The target was a DUF1834 family protein from Pseudomonadota, possibly just one domain of it.

Target sequence: MLAETIARLVDQLGELRGVQGAADLAAVQKTPPAQVPWVFVVPLEDAAEGDGRMRGSTQTLRERVGIVLVQRSAKGDRGEGLASDGRTLRDAVRGALLGWSPDTGCDAYRYIGGRTLSFAGTAWWYLLTFETARRLDKAAVN

Starting nanobody, numbered sequentially along the chain: DVQLVESGGGLVQPGGSLRLSCAASESIAGINSLAWYRQGPGEQRELVAVIWAGGNTYYADSVKGRFTISRDNAKNMVYLLMSNLRPEDTAVYYCNRGRRGPWGQGTQVTVSS

Backbone model:
């Protein structure tokens, strides 16, 4: 899931100066990237559903993945960097992942939302959250 | 478009090593990212390793610690040094600039006793 998402972003966004995984959001900000634009791929929360109603044999696991996009804060209105095709980098990330499945056993990503994490100095840190789902059962957990 | 030609594949026993080469038809100094991909039998092409112009790298978890990507801008070459090879590393290996250029023919790596 995370490795496939990293590969997708490398393939789809040639403007990025790096893409890497991180353990969580706290780890992301400990080592600022050497160059921008940069993306971190982080696992966020997961949640099971249907466990009480399903009588215990199969659950749906919802998994959230954070895409932390770091780019130079531009001066003035609409200061976001652009992809080579003219989209904003945030829209390029959404276009790469929305409706794309990170694994054959997973639903296609849906976009949950985004928020600014920080405007530290000249860098803008933005979190985009995506969600996929898969089936869990006792024999197939892996 | 920059043409990329893979070489250095072959048959190797488990635990062996190979170095793959990717020769570019033009200067790669201005290319931001260069990558190795592989496609196993009946599988989709997957990313193996990336090297960016700034020198940072990424490796798929399945090869981290065993494979090393490098680039030589002066020679217009990208390399993949593969160590401690396993049967699951068997694939056709390709280099590309993040799927933005044409694919070459690839080079076959077969890990088998």
């Amino acid at each position: 899931m995370l490795a496939e998402t990293i590969a997708r972003l490398v393939d789809q966004l040639g403007e990025l100066r790096g893409v890497q995984g991180a353990a969580d959001l706290a780890a992301v900000q400990k080592t600022p990237p050497a160059q921008v634009p940069w993306v971190f791929v982080v696992p966020l929360e997961d949640a099971a559903e249907g466990d009480g109603r399903m009588r215990g044999s199969t659950q749906t696991l919802r998994e959230r993945v954070g895409i932390v996009l770091v780019q130079r804060s531009a001066k003035g209105d609409r200061g976001e960097g652009l992809a080579s095709d003219g989209r904003t980098l945030r829209d390029a990330v959404r276009g790469a992942l929305l409706g794309w499945s990170p694994d054959t056993g997973c639903d296609a990503y849906r976009y949950i939302g985004g928020r600014t994490l920080s405007f530290a100095g000249t860098a803008w840190w933005y979190l985009l959250t995506f969600e996929t789902a898969r089936r869990l059962d006792k024999a197939a957990v892996n | 478009d920059v043409q990329l030609v893979e070489s250095g594949g072959g048959l190797v026993q488990p635990g062996g090593s190979l170095r793959l080469s990717c020769a570019a038809s033009e200067s790669i100094a201005g290319i931001n990212s260069l990558a190795w991909y592989r496609q196993g039998p009946g599988e989709q092409r997957e990313l193996v390793a990336v090297i960016w112009a700034g020198g940072n790298t990424y490796y798929a978890d399945s090869v981290k610690g065993r494979f090393t990507i490098s680039r030589d801008n002066a020679k217009n070459m990208v390399y993949l040094l593969m160590s401690n090879l396993r049967p699951e590393d068997t694939a056709v290996y390709y280099c590309n600039r993040g799927r933005r250029g044409p694919w070459g023919q690839g080079t076959q790596v077969t890990v088998s006793s």

All structures here were computed, and every outcome reflects a prediction about the interface rather than a measurement.

Step 1 combined G54L in the binder's CDR2 with R99N in CDR3, and the modelled interface deteriorated sharply from the starting design, the initial reference. G54 had only grazed target Q35, while R99 had rested against target D11. The variant had no reliable placement on the target. Losing a positive charge beside aspartate could have hurt, as could replacing a flexible glycine, but the two were not separated.

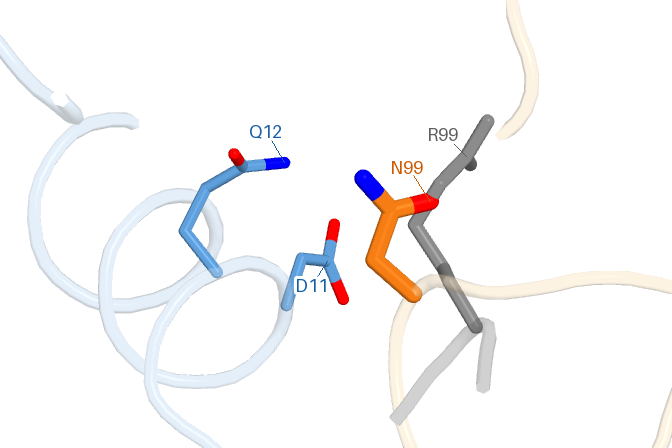
R99N near target D11 and Q12, overlaid on the earlier pose, with the old side chain gray, the new one orange and target residues blue. Throughout, dashed lines are the polar contacts of just the one model drawn; only those that persist from model to model count as bonds in the text.

Step 2 paired W52Y and Y58F in CDR2, and the modelled interaction became much weaker. W52 had lain against target V10, R17, G18 and V19 and hydrogen-bonded to the L16 backbone, while Y58 had touched target I6. No dependable pose emerged. Both positions stayed aromatic, so ring size or the placement of polar groups presumably mattered at one or both.

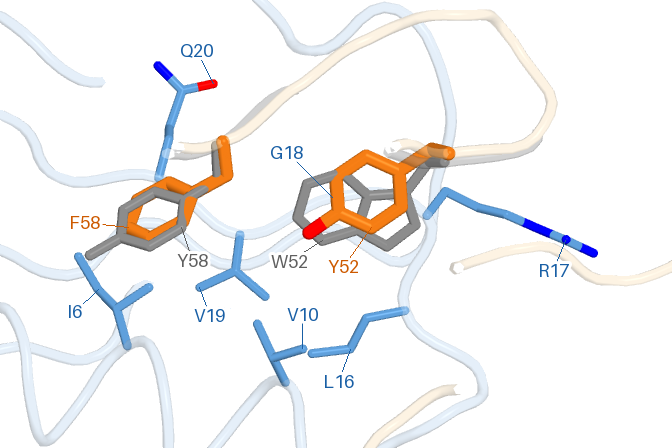
W52Y and Y58F overlaid on the earlier pose, with target I6, V10 and L16 through Q20.

With W52R and N56L in step 3, the modelled interface deteriorated badly and could not be placed with confidence. N56, also in CDR2, had hydrogen-bonded to the target's R17 backbone and leaned on W38. Leucine's side chain cannot form that bond, and arginine replaced a broad ring with a positive charge near R17. Either could have been responsible.

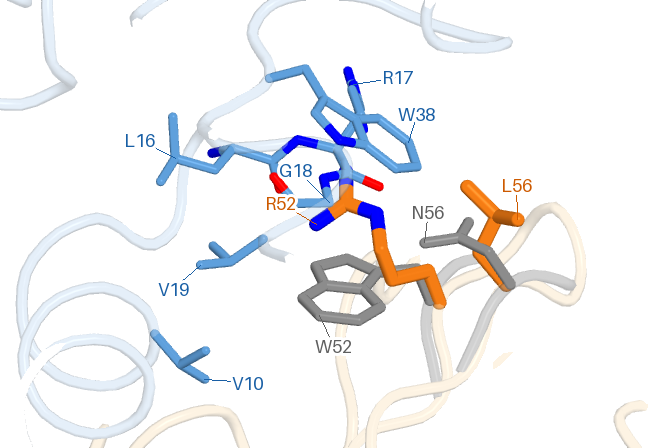
W52R and N56L overlaid on the earlier pose, with target V10, L16 through V19 and W38.

Step 4 tried Y58D alone, which made the modelled interaction far weaker and left the pose uncertain. Tyrosine had covered I6 on the target helix, and a short, charged aspartate is a poor partner for such a hydrocarbon surface.

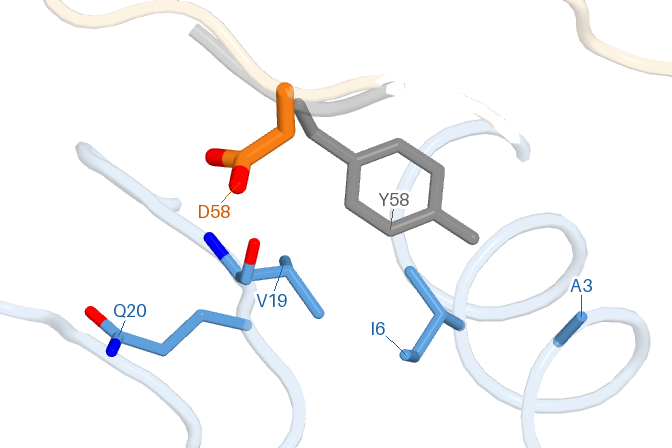
Y58D overlaid on the earlier pose, with target A3, I6, V19 and Q20.

Y58V followed in step 5, and the modelled interface again deteriorated severely, with no trustworthy pose. Since valine is hydrophobic, charge could not be the whole explanation at this position. Both replacements probably lacked the reach and flat face that tyrosine offered I6.

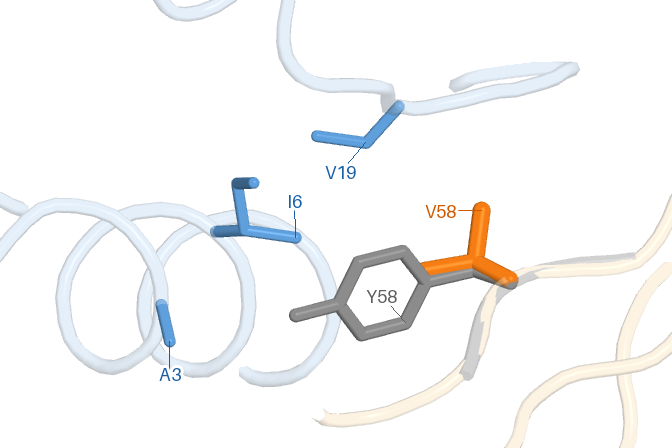
Y58V overlaid on the earlier pose, with target A3, I6 and V19.

Step 6 joined Y58V to R100S in CDR3, and the modelled interaction was much weaker than in the reference. R100 had only brushed target G14, E15 and S84. The pose was unresolved, as with Y58V alone, so this said little about R100.

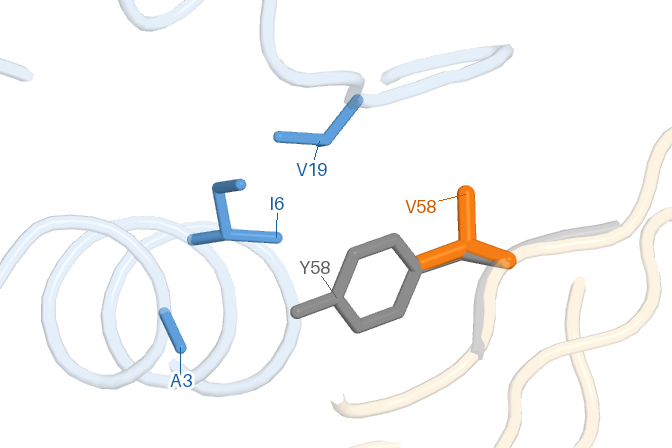
Y58V overlaid on the earlier pose, with target A3, I6 and V19.

In step 7, G98R in CDR3 made the modelled interaction stronger. Glycine had scarcely reached target V10 and D11, whereas arginine hydrogen-bonded to the V10 backbone and settled against G14. Binder Y58 also gained contact with target A7. A long hydrogen-bond donor seemed well suited to reaching the backbone near the end of the helix. This design became the reference.

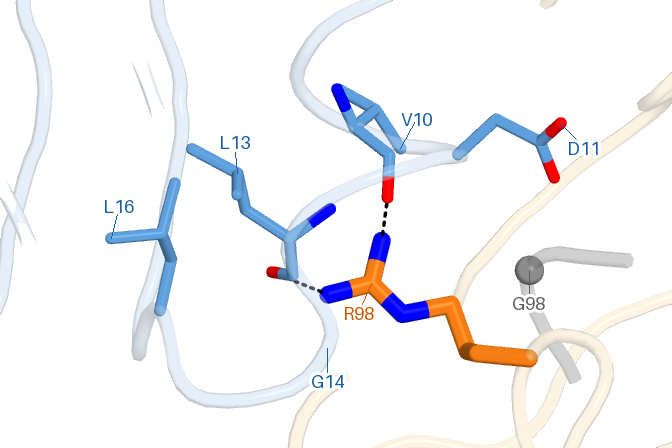
G98R with target V10, D11, L13, G14 and L16.

Step 8 brought N32Q in CDR1 together with R99T, and the modelled interface deteriorated. N32 had hydrogen-bonded to the target backbone at G14 and L16 and to R17. Glutamine kept its bond and packing with R17 but lost the backbone bonds. Meanwhile R99, which formed a salt bridge with D11 in the reference, gave way to a threonine with no lasting target contact. Both losses plausibly contributed, and G98R alone was retained.

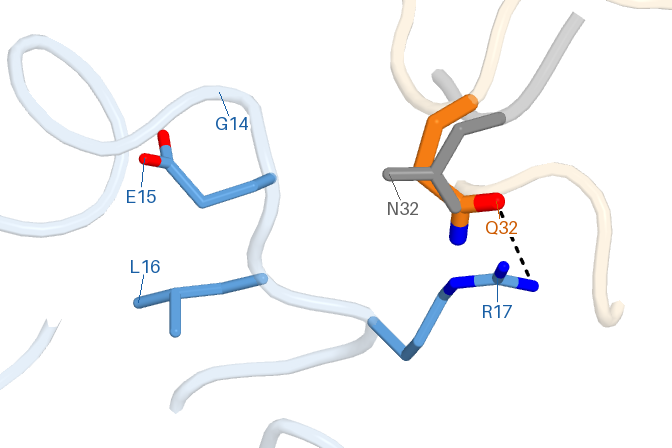
N32Q with target G14, E15, L16 and R17.

The modelled interface improved with S33L, the CDR1 change in step 9. Serine had made only glancing contact with target G14, while leucine nestled against V10, probably burying more nonpolar surface. Binder W52 picked up contact with V19, as in the starting design, and Y58 let go of A7. The reference now carried S33L and G98R.

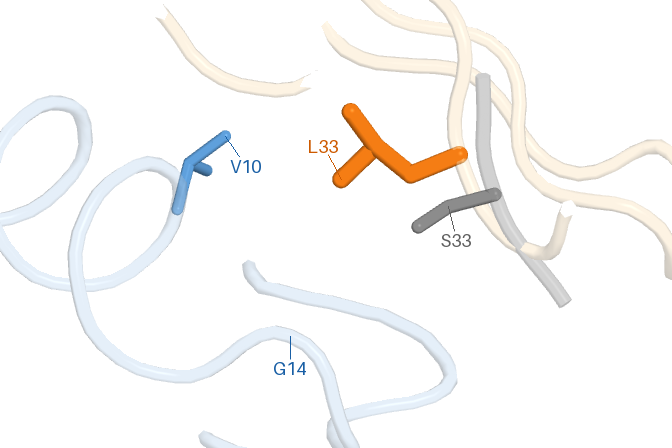
S33L with target V10 and G14.

Step 10 tested N32Q by itself, and the modelled interaction became far weaker. Glutamine still lay against target R17, but the hydrogen bonds to G14, L16 and R17 were gone. The amide chemistry was the same, which suggested that the extra methylene carried it out of register with the target loop.

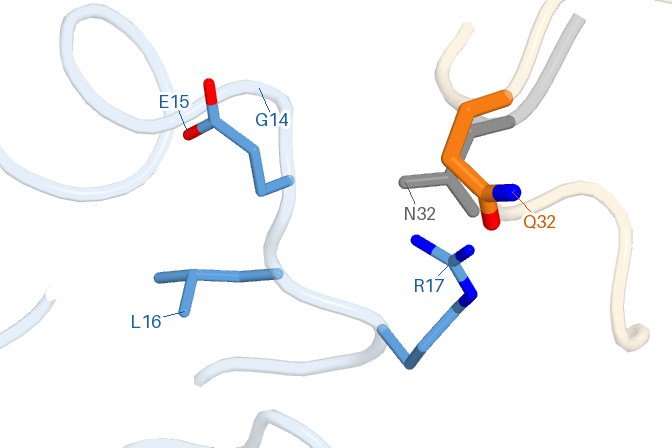
N32Q with target G14, E15, L16 and R17.

A53S in CDR2, step 11, left the modelled interaction essentially unchanged. Alanine had had no consistent partner, while serine hydrogen-bonded to target R17, and binder R99 gained a backbone hydrogen bond with D11. New polar bonds may only repay the cost of displacing water. The reference stayed as it was.

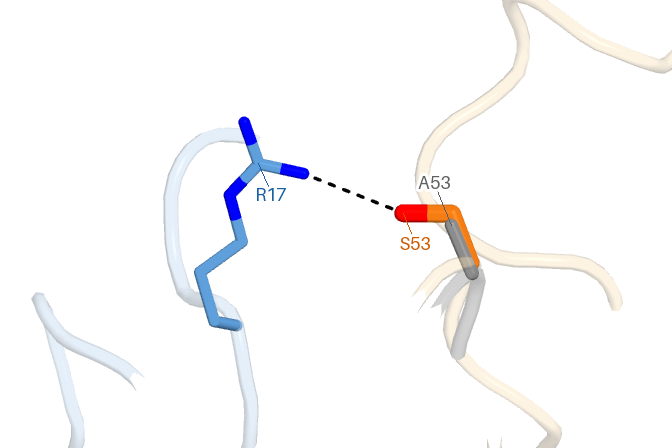
A53S with target R17.

Step 12 combined L33I with A53S, and the modelled interaction grew stronger. Isoleucine sat against target G14 where leucine had touched V10, and S53 again bonded to R17. Binder N56 gained a hydrogen bond to target Q35, while packing was lost between N32 and R17 and between framework L47 and V10. Because A53S alone had been neutral, the gain likely involved isoleucine's branched shape, although L33I was never tried without the serine. Both changes entered the reference.

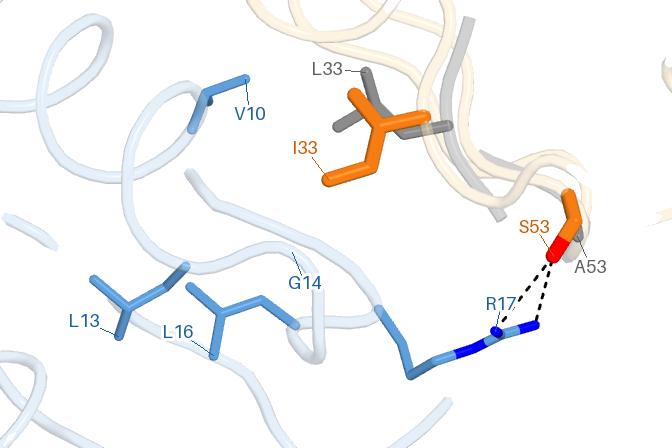
L33I and A53S with target V10, L13, G14, L16 and R17.

Step 13 reversed a charge with R98D, and the modelled interface deteriorated. In the reference, R98 hydrogen-bonded to the backbone of target D11 and lay along D11 and G14. Aspartate held no stable contact, probably being too short and unable to donate that bond, and it may have been repelled by D11. Binder N32 recovered its packing against R17, but N56 lost its bond to Q35.

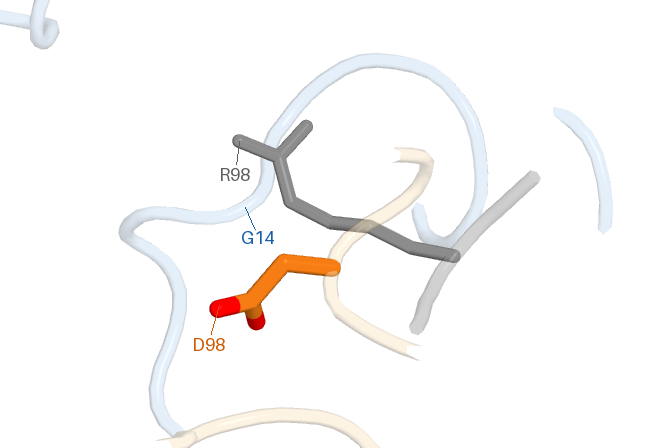
R98D with target G14, the old binder overlaid on the new pose.

With R98Y in step 14, the modelled interaction weakened drastically and no convincing pose was found. Bulk alone evidently did not replace arginine's contacts with D11 and G14. Given that glycine and aspartate had also done worse here, the site seemed to favor length, flexibility and positive charge together.

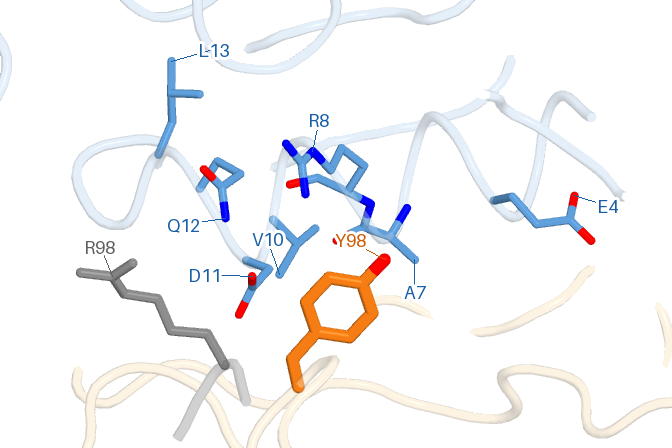
R98Y with target E4, A7, R8 and V10 through L13.

Step 15 made the change N32V, and the modelled interface deteriorated steeply, leaving no reliable pose. Valine has no polar group to maintain asparagine's bonds to G14, L16 and R17. Alongside the glutamine result, this implied that the position needed both the amide and its particular reach.

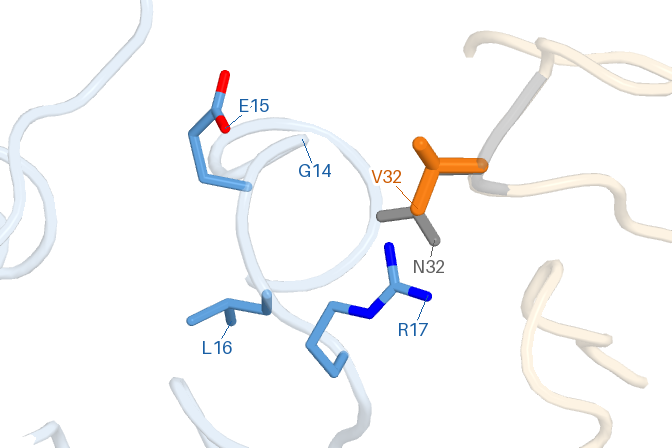
N32V overlaid on the earlier pose, with target G14, E15, L16 and R17.

After S53D in step 16, the modelled interaction stayed about the same. Serine's hydrogen bond to target R17 became a salt bridge, perhaps offset by the cost of desolvating the charges. Alanine, serine and aspartate had thus performed similarly in direct comparisons, and S53 was kept.

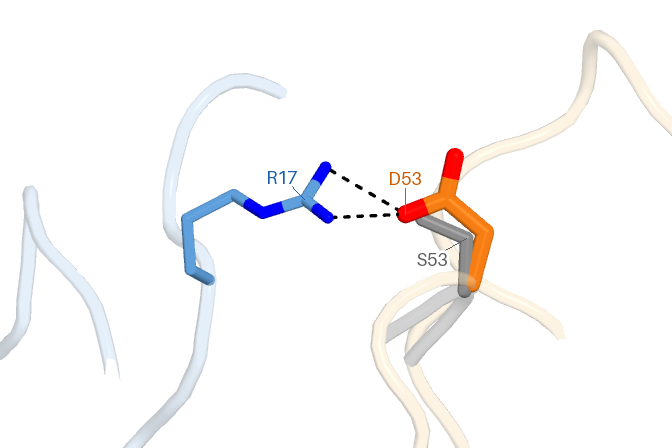
S53D with target R17.

The best design overall came from step 12 and carried S33I, A53S and G98R. Its modelled interaction was far stronger than that of the starting nanobody, and its interface was confidently predicted.

Final sequence: DVQLVESGGGLVQPGGSLRLSCAASESIAGINILAWYRQGPGEQRELVAVIWSGGNTYYADSVKGRFTISRDNAKNMVYLLMSNLRPEDTAVYYCNRRRRGPWGQGTQVTVSS

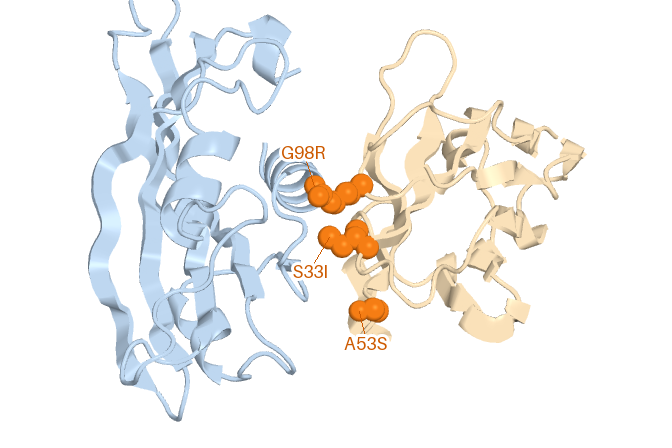
The final complex, with the target pale blue, the binder pale orange and side chains that differ from the start as orange spheres.

Overall, the predictions favored a binder that covered the nonpolar face of the target helix and hydrogen-bonded to the backbone of the following loop. On the binder, that meant a large aromatic at 58 against target I6, tryptophan at 52 across V10 and R17 through V19, and a hydrophobic residue at 33, with isoleucine beside G14 in the best design. N32 supplied a short amide for G14, L16 and R17, and N56 another for R17 and Q35. Long, positive side chains at 98 and 99 suited target D11. The support for W52, N56 and R99 came only from their contacts and from paired changes. Binder Y37, L47 and V50 met D11, A7 and V10 respectively, but were never varied.

The predictions argued against shrinking Y58, lengthening N32 or making it nonpolar, and putting an acid or an aromatic ring at 98. Position 53 tolerated the small side chains tried, but a hydrogen bond or salt bridge from there to R17 brought no clear predicted gain by itself.